# Fitting a two-helix minibinder to an archaeal nitroreductase

How does a small protein grip a surface that is part grease and part polar? At this site on a nitroreductase family protein from a Candidatus Bathyarchaeota archaeon, a helix bearing valines and leucine lies beside loops offering hydroxyls, backbone groups and acidic side chains. A binder has to cover the nonpolar atoms without stranding the polar ones.

Target sequence: MTILETATSRRTTRKYKQDPVSEDDIRYVLETIRQSPSGSNAQPWQVIIVDDLEVKKAIREASEEGEMAFYESISPERRKGYNAKGLSPSKPLLTEAPVLLVVLGDTTAPNYKPSVWVSIGFAILASEERGLSTVTYTPSDPVLVTVALSAPEGYLVEAILPLGYSDDPKPKEPRKPVEKFTQWNKGGHNSH

Starting binder, 64 residues: SARRRKYQRLARHALRQVRFSRRQLRRVLRRDPGDHARIRLYRRLARAYRRLYRKKVRRARAAQ

The two are predicted to dock like this:
């Protein structure tokens, strides 16, 4: 399977079957994260692998608390826009998915976020290659989730990646053609 | 009790996190006071772990 084929088949998945994820597949994803480049080779990531339902519930509760506060902070017009798209503070995927990979960043490392997000990109493609589905859930209040997990000192939750087999019928959303986001040599130049 | 000891361990962990966050806040304020994002983060982490500490202390006292 080529990288382009993997990227093409990958789609955001928010409903998961309960079928277990093998430890071999989880290790494969973690080994792929291990190969990610990072600034100064700092490797500023930690991953908490969660398969325990009570821990998933604690993560969901902390996540939903932050989402509720976010929803209350935005205008009613923005809230209506989110509701029309079917979005809400409720995050049932966090208890439905058989595994959560909680990806944390070392806040004491310079420029840690770009490095951690490269590793998240590696994780997404590795998961798809193994036939797993995922999404990058970025908590509105990562501090609440971090505290709920007894995270290592200096680390903050950057994203939560549920891992599982898809039960989500929603198709992949369309992608702009390459020409819409590429330019040669300088801005405004579409032709080589 | 086993439940009281569990809450005491959780309280100690939270207190260590408060101390770490406050140390990082002081370091950023001294060395890079223009890093407002890290200043806000460490203040927020210290506050969140302090709330957790207080909660676990209360639960330890109630678990007799």
């Amino acid at each position: 399977m080529t990288i382009l084929e993997t990227a093409t088949s990958r789609r955001t998945t928010r409903k998961y079957k309960q079928d277990p994820v093998s430890e071999d597949d989880i290790r494969y994803v973690l080994e792929t994260i291990r190969q990610s480049p990072s600034g100064s080779n700092a490797q500023p990531w930690q991953v908490i692998i969660v398969d325990d339902l009570e821990v998933k519930k604690a993560i969901r509760e902390a996540s939903e608390e932050g989402e509720m506060a976010f929803y209350e902070s935005i205008s009613p017009e923005r809230r209506k826009g989110y509701n029309a798209k079917g979005l809400s503070p409720s995050k049932p995927l966090l208890t439905e998915a058989p595994v959560l990979l909680v990806v944390l960043g070392d806040t004491t490392a310079p420029n840690y976020k770009p490095s951690v997000w490269v590793s998240i990109g590696f994780a997404i493609l590795a998961s798809e290659e193994r036939g797993l589905s995922t999404v990058t859930y970025t908590p509105s209040d990562p501090v609440l989730v971090t505290v709920a997990l007894s995270a290592p000192e200096g680390y903050l939750v950057e994203a939560i990646l549920p891992l599982g087999y898809s039960d989500d019928p929603k198709p992949k959303e369309p992608r702009k053609p390459v020409e819409k986001f590429t330019q040669w040599n300088k801005g405004g130049h579409n032709s080589h | 009790s086993a439940r009281r000891r569990k809450y005491q361990r959780l309280a100690r962990h939270a207190l260590r996190q408060v101390r770490f966050s406050r140390r990082q806040l002081r370091r950023v304020l001294r060395r890079d006071p223009g890093d407002h994002a890290r200043i806000r983060l460490y203040r927020r982490l210290a506050r969140a772990y302090r709330r957790l500490y207080r909660k676990k202390v209360r639960r330890a006292r109630a678990a007799q």

All structures and binding effects described here were computed, not measured. In each round, a script made swaps in the baseline, the best design up to that point.

## Round 1: R16K/Y49M

The binder's Arg16, on helix 1, grazed the target's Glu153, while Tyr49, on helix 2, rested on target Val147. In simulations of the complex, R16K/Y49M was predicted to bind far less favorably than the baseline and was dropped. No reliable pose emerged, so contacts could not explain the loss.

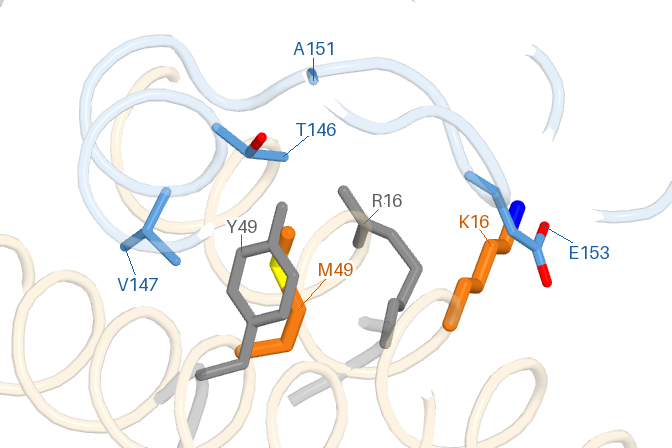
Y49M and R16K near target Thr146, Val147, Ala151 and Glu153, with old side chains gray, new ones orange and target residues blue. Dashes in these pictures mark polar contacts in a single prediction; some don't hold up in repeat predictions, and the text doesn't count them.

## Round 2: K6Y/Y49F

The binder's Lys6 had no lasting contact, and Tyr49 lay against target Val147. With K6Y/Y49F, the target was predicted to be held more tightly, and this became the baseline.

Tyr6 only brushed the target's Ala58 and Ala148, but Phe49 reached Val143, Val147 and Leu156. The binder shifted, bringing its Leu10 and Ala14 onto Val147 and pairing its Arg23 with Glu153. Shedding the hydroxyl plausibly suited the ring to this nonpolar patch, though either swap could have contributed.

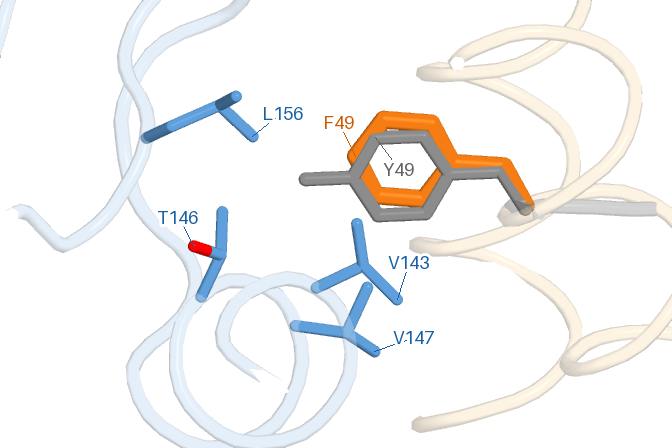
Y49F among target Val143, Thr146, Val147 and Leu156, with the old binder laid onto the new pose.

## Round 3: R38A/L52K

The binder's Arg38 hydrogen-bonded to the target's Thr108 backbone, and Leu52 covered Leu144 and Val147. Introducing R38A/L52K lowered predicted affinity, so the baseline stood.

Ala38 lost touch with the target. Lys52 hydrogen-bonded to Ser150 and the Val147 backbone, but the pose moved, taking binder Leu10 and Ala14 off Val147. The new polar bonds apparently did not repay those losses.

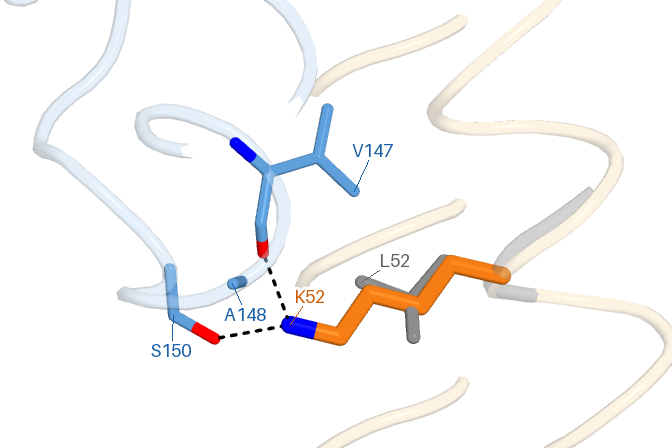
L52K beside target Val147, Ala148 and Ser150, with the old binder laid onto the new pose.

## Round 4: Y6W/K55R

The binder's Tyr6 skimmed target Ala58 and Ala148, and Lys55 formed a salt bridge with Glu65. In simulations, Y6W/K55R was computed to bind about as favorably as the baseline, which was retained.

Trp6 settled against both alanines, and Arg55 bridged to Asp141 as well as Glu65. The added contacts brought no clear benefit, perhaps because water competes well at the interface's edge.

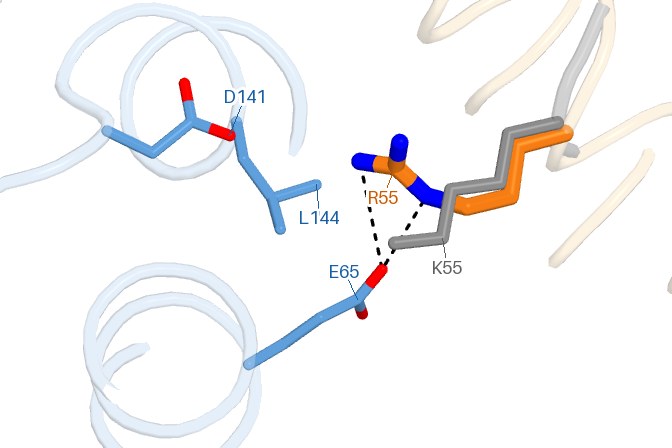
K55R near target Glu65, Asp141 and Leu144.

## Round 5: F20N/A48V

The binder's Phe20 lay across the target's Thr108, Glu153 and Gly154, while Ala48 touched Val143. With F20N/A48V, the modelled grip was much weaker, and the pair was discarded.

The variant had no dependable pose. Asparagine may have been a poor substitute for a broad ring spanning two loops, or branched valine may have fitted badly in the helix.

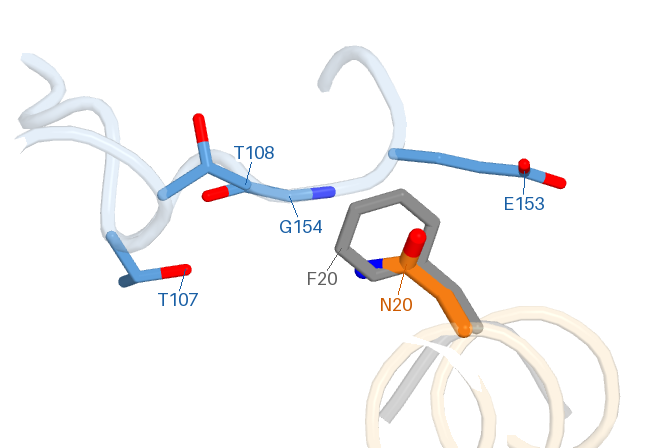
F20N near target Thr107, Thr108, Glu153 and Gly154.

## Round 6: H13N/F20K

The binder's His13 touched and hydrogen-bonded to target Ser150, and Phe20 still spanned the loops. Introducing H13N/F20K sharply lowered predicted affinity, leaving the baseline in place.

Again the placement was uncertain. Both variants lacking Phe20 fared badly, suggesting that its ring mattered, although each carried another swap.

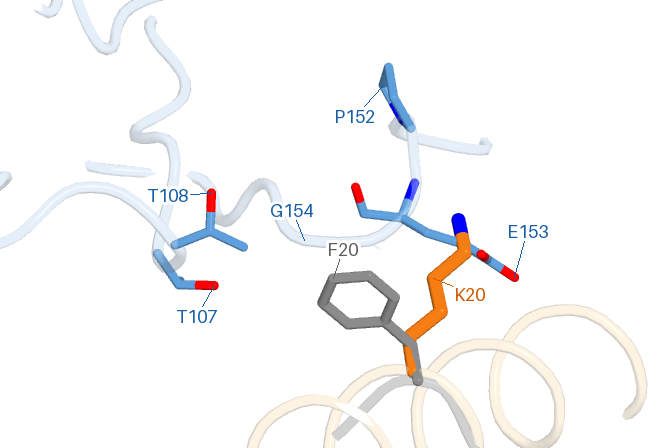
F20K near target Thr107, Thr108, Pro152, Glu153 and Gly154, with the variant laid onto the earlier pose.

## Round 7: Y42F/L52A

The binder's Tyr42 packed against target Thr107 and hydrogen-bonded to it and the Thr108 backbone. Leu52 sat on Leu144 and Val147. In simulations, Y42F/L52A was predicted to bind more favorably and became the baseline.

Phe42 kept the packing without the hydrogen bonds, while Ala52 only grazed the target helix. The binder's Tyr7 gained a hydrogen bond to Glu61, and its Gln17 one to the Ala151 backbone, though Lys55 lost its salt bridge. Trimming the side chains may have let the helices seat better.

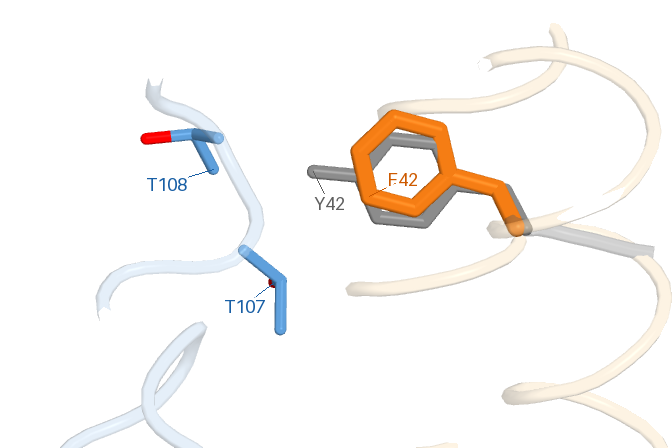
Y42F beside target Thr107 and Thr108.

## Round 8: R16K/R38V

The binder's Arg16 lightly touched target Glu153, and Arg38 reached the Thr108 backbone. With R16K/R38V, the target was predicted to be held far more weakly, and neither swap was kept.

Lys16 grazed Glu153 much as before, but Val38 made no stable contact. The binder shifted, losing the contacts of its Tyr7 and Leu10. Removing arginine's long reach to the loop seemed the likelier cause.

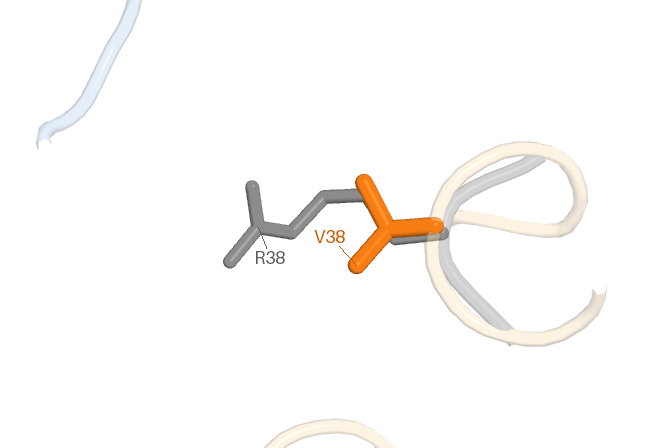
R38V with the old binder laid onto the new pose and no target residue close enough to draw.

## Round 9: A14G/A48R

These binder alanines faced the target helix, Ala14 at Val147 and Ala48 at Val143. Introducing A14G/A48R greatly reduced computed affinity, so the baseline stayed.

Arg48 kept the Val143 contact and added a salt bridge to Asp141, while Gly14 scarcely reached Val147. Glycine may have cost both packing and helix stability, or position 48 may have tolerated bulk poorly.

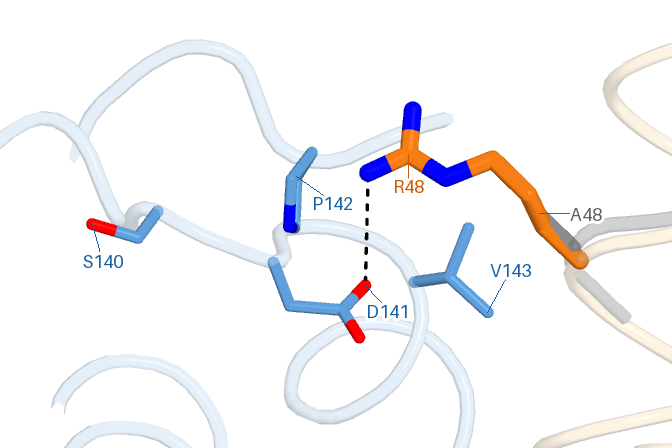
A48R near target Ser140, Asp141, Pro142 and Val143.

## Round 10: R16W/L45R

The binder's Arg16 brushed target Glu153, while Leu45 nestled against Thr107 and Leu156. In simulations, R16W/L45R was computed to bind much less favorably and was set aside.

No trustworthy pose was found. Burying a charge where leucine had packed was a plausible cause, but the bulky tryptophan could not be ruled out.

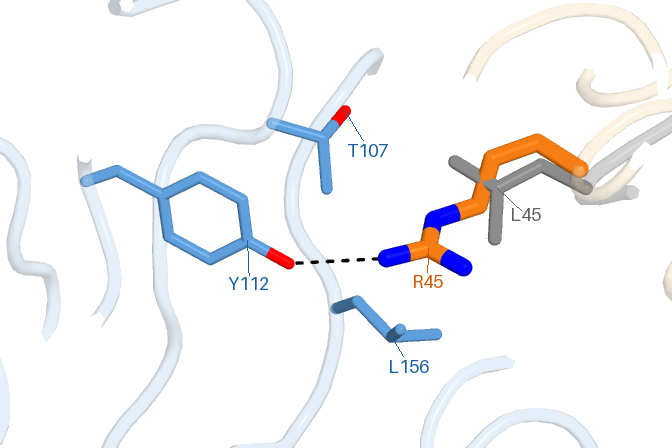
L45R near target Thr107, Tyr112 and Leu156.

## Round 11: F42Y/F49Y

These swaps restored the binder's original hydroxyls. Phe42 had been touching target Thr107, and Phe49 covering Val143, Thr146 and Val147. With F42Y/F49Y, the predicted hold was weaker, so both phenylalanines stayed.

Tyr42 regained hydrogen bonds to Thr107, but Tyr49 touched only Val147, and the pose shifted away from the contacts of binder Tyr7 and Leu10. This echoed round 2, suggesting that the patch preferred a wholly nonpolar ring at 49.

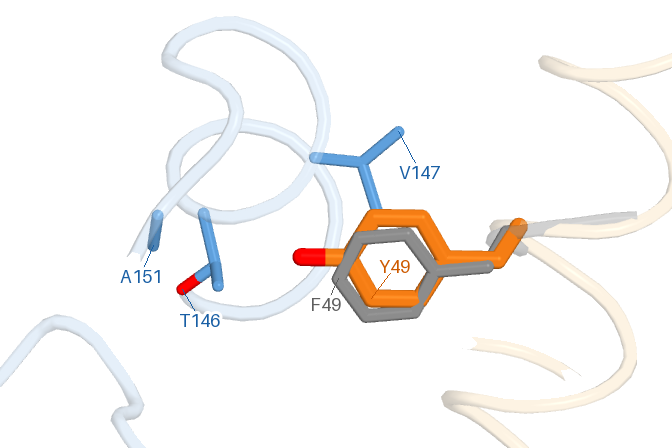
F49Y near target Thr146, Val147 and Ala151, with the old binder laid onto the new pose.

## Round 12: R38Y/F49I

The binder's Arg38 bonded to the target's Thr108 backbone, and Phe49 covered the helical patch around Val147. Introducing R38Y/F49I cut predicted affinity steeply, and the pair was rejected.

The pose was unresolved. Since methionine at 49 had also accompanied a large loss, flat aromatic shape may have mattered beyond greasiness, though losing Arg38 clouded the comparison.

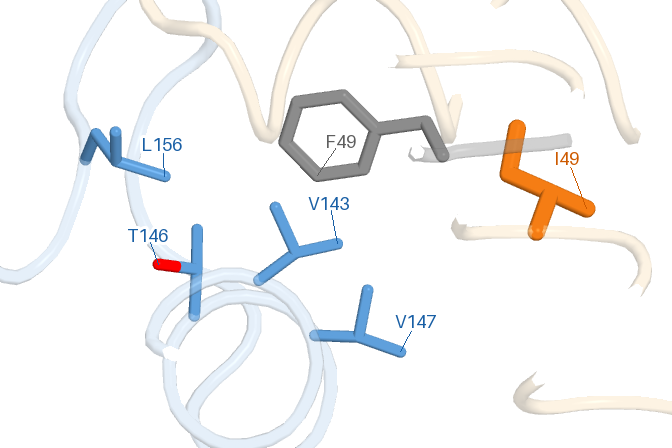
F49I near target Val143, Thr146, Val147 and Leu156, with the variant laid onto the earlier pose.

## Round 13: L10Y/R59V

The binder's Leu10 rested on target Val147 and Ala148, and Arg59 formed salt bridges with Glu61 and Glu65. In simulations, L10Y/R59V was predicted to bind less favorably and was not carried forward.

Tyr10 kept the packing and added a hydrogen bond to the Leu144 backbone, but Val59 contacted nothing consistently. The lost charge pairing may have outweighed the gain.

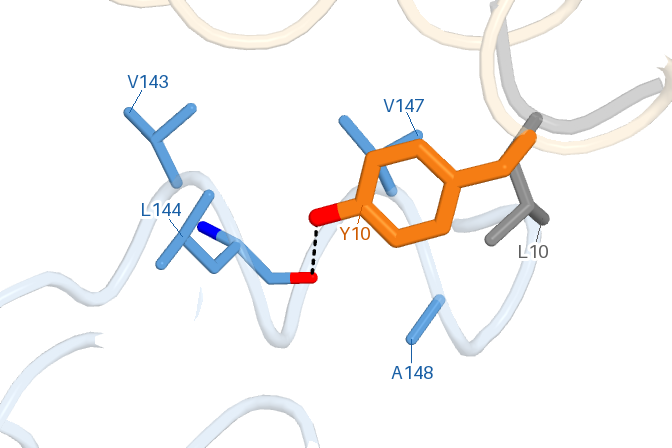
L10Y against target Val143, Leu144, Val147 and Ala148.

## Round 14: A14P/R38H

The binder's Ala14 sat against target Val147, and Arg38 bonded to the Thr108 backbone. With A14P/R38H, the target was expected to be held far more loosely, and the baseline remained.

Pro14 lost the contact, His38 bonded to the Thr107 backbone instead, and the pose shifted much as in round 8. Proline, lacking a backbone NH, probably disturbed helix 1, though replacing Arg38 may also have contributed.

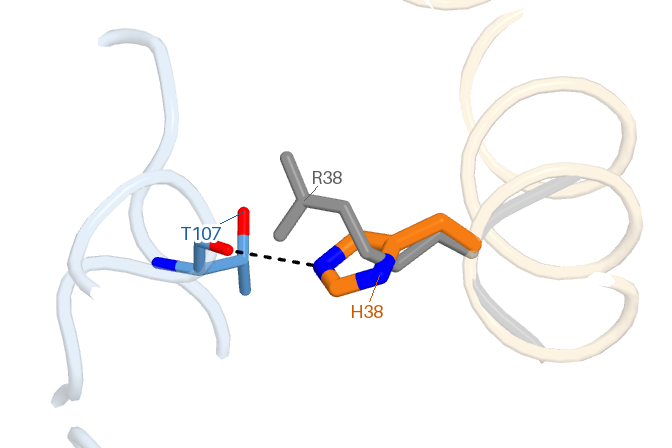
R38H near target Thr107, with the old binder laid onto the new pose.

## Round 15: H13E/K56Y

The binder's His13 touched target Val147 and Ser150 and hydrogen-bonded to the Ala151 backbone. Lys56 paired with Glu65. Introducing H13E/K56Y raised predicted affinity, making this the baseline.

Glu13 touched only Ser150, while Tyr56 lay on Leu144 and Val147. The binder's Arg16 now bonded to the Ala151 backbone and its Gln17 to that of Pro152, although Tyr7 lost its bond to Glu61. Extra nonpolar cover and rearranged loop bonds could each have helped.

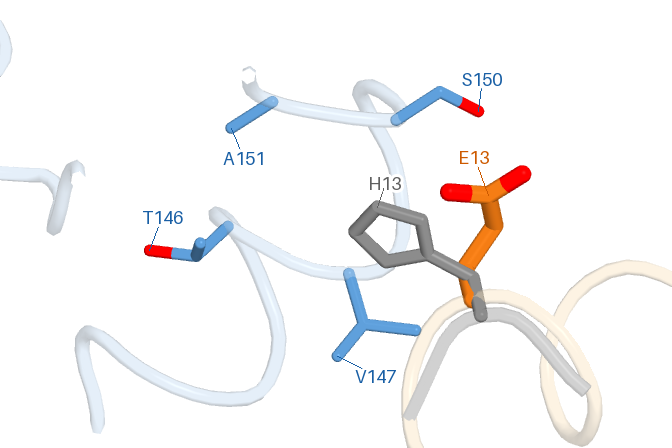
H13E near target Thr146, Val147, Ser150 and Ala151.

## What this target wants

The best design carried K6Y/H13E/Y42F/Y49F/L52A/K56Y. It was predicted to bind far better than the start, with a confidently modelled interface.

Final binder: SARRRYYQRLAREALRQVRFSRRQLRRVLRRDPGDHARIRLFRRLARAFRRAYRKYVRRARAAQ

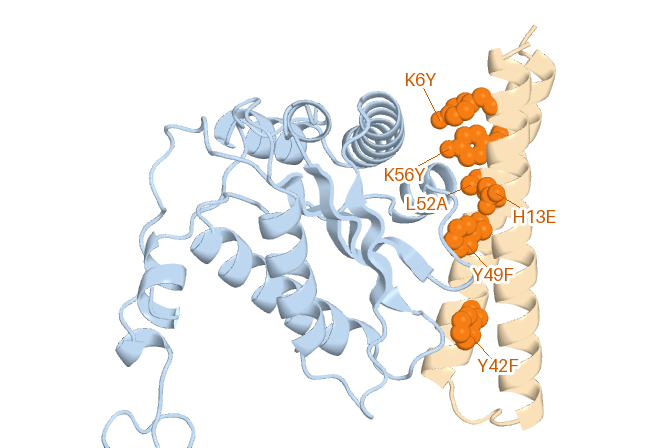
The final complex, with the target pale blue, the binder pale orange and side chains changed from the start as orange spheres.

Because swaps came in pairs, individual preferences remained inferences. The predictions favored nonpolar cover around the target's Val143, Leu144 and Val147, supplied by binder Phe49, Tyr56, Leu10 and a small Ala14. Against the target's loops and Leu156, they favored rings at binder positions 20 and 42 and leucine at 45.

Around that core, the favored binder used Arg16, Gln17 and Arg38 to hydrogen-bond to the target's backbone. Its Arg23 paired with target Glu153, and its Lys55 and Arg59 with Glu65.

The predictions argued against glycine or proline at 14, polar residues at 20, charge at 45, larger residues at 48, and any tested replacement for Arg16, Arg38 or Phe49. Extra hydrogen bonds and salt bridges did not reliably help, and were often disfavored when nonpolar packing was lost along the way.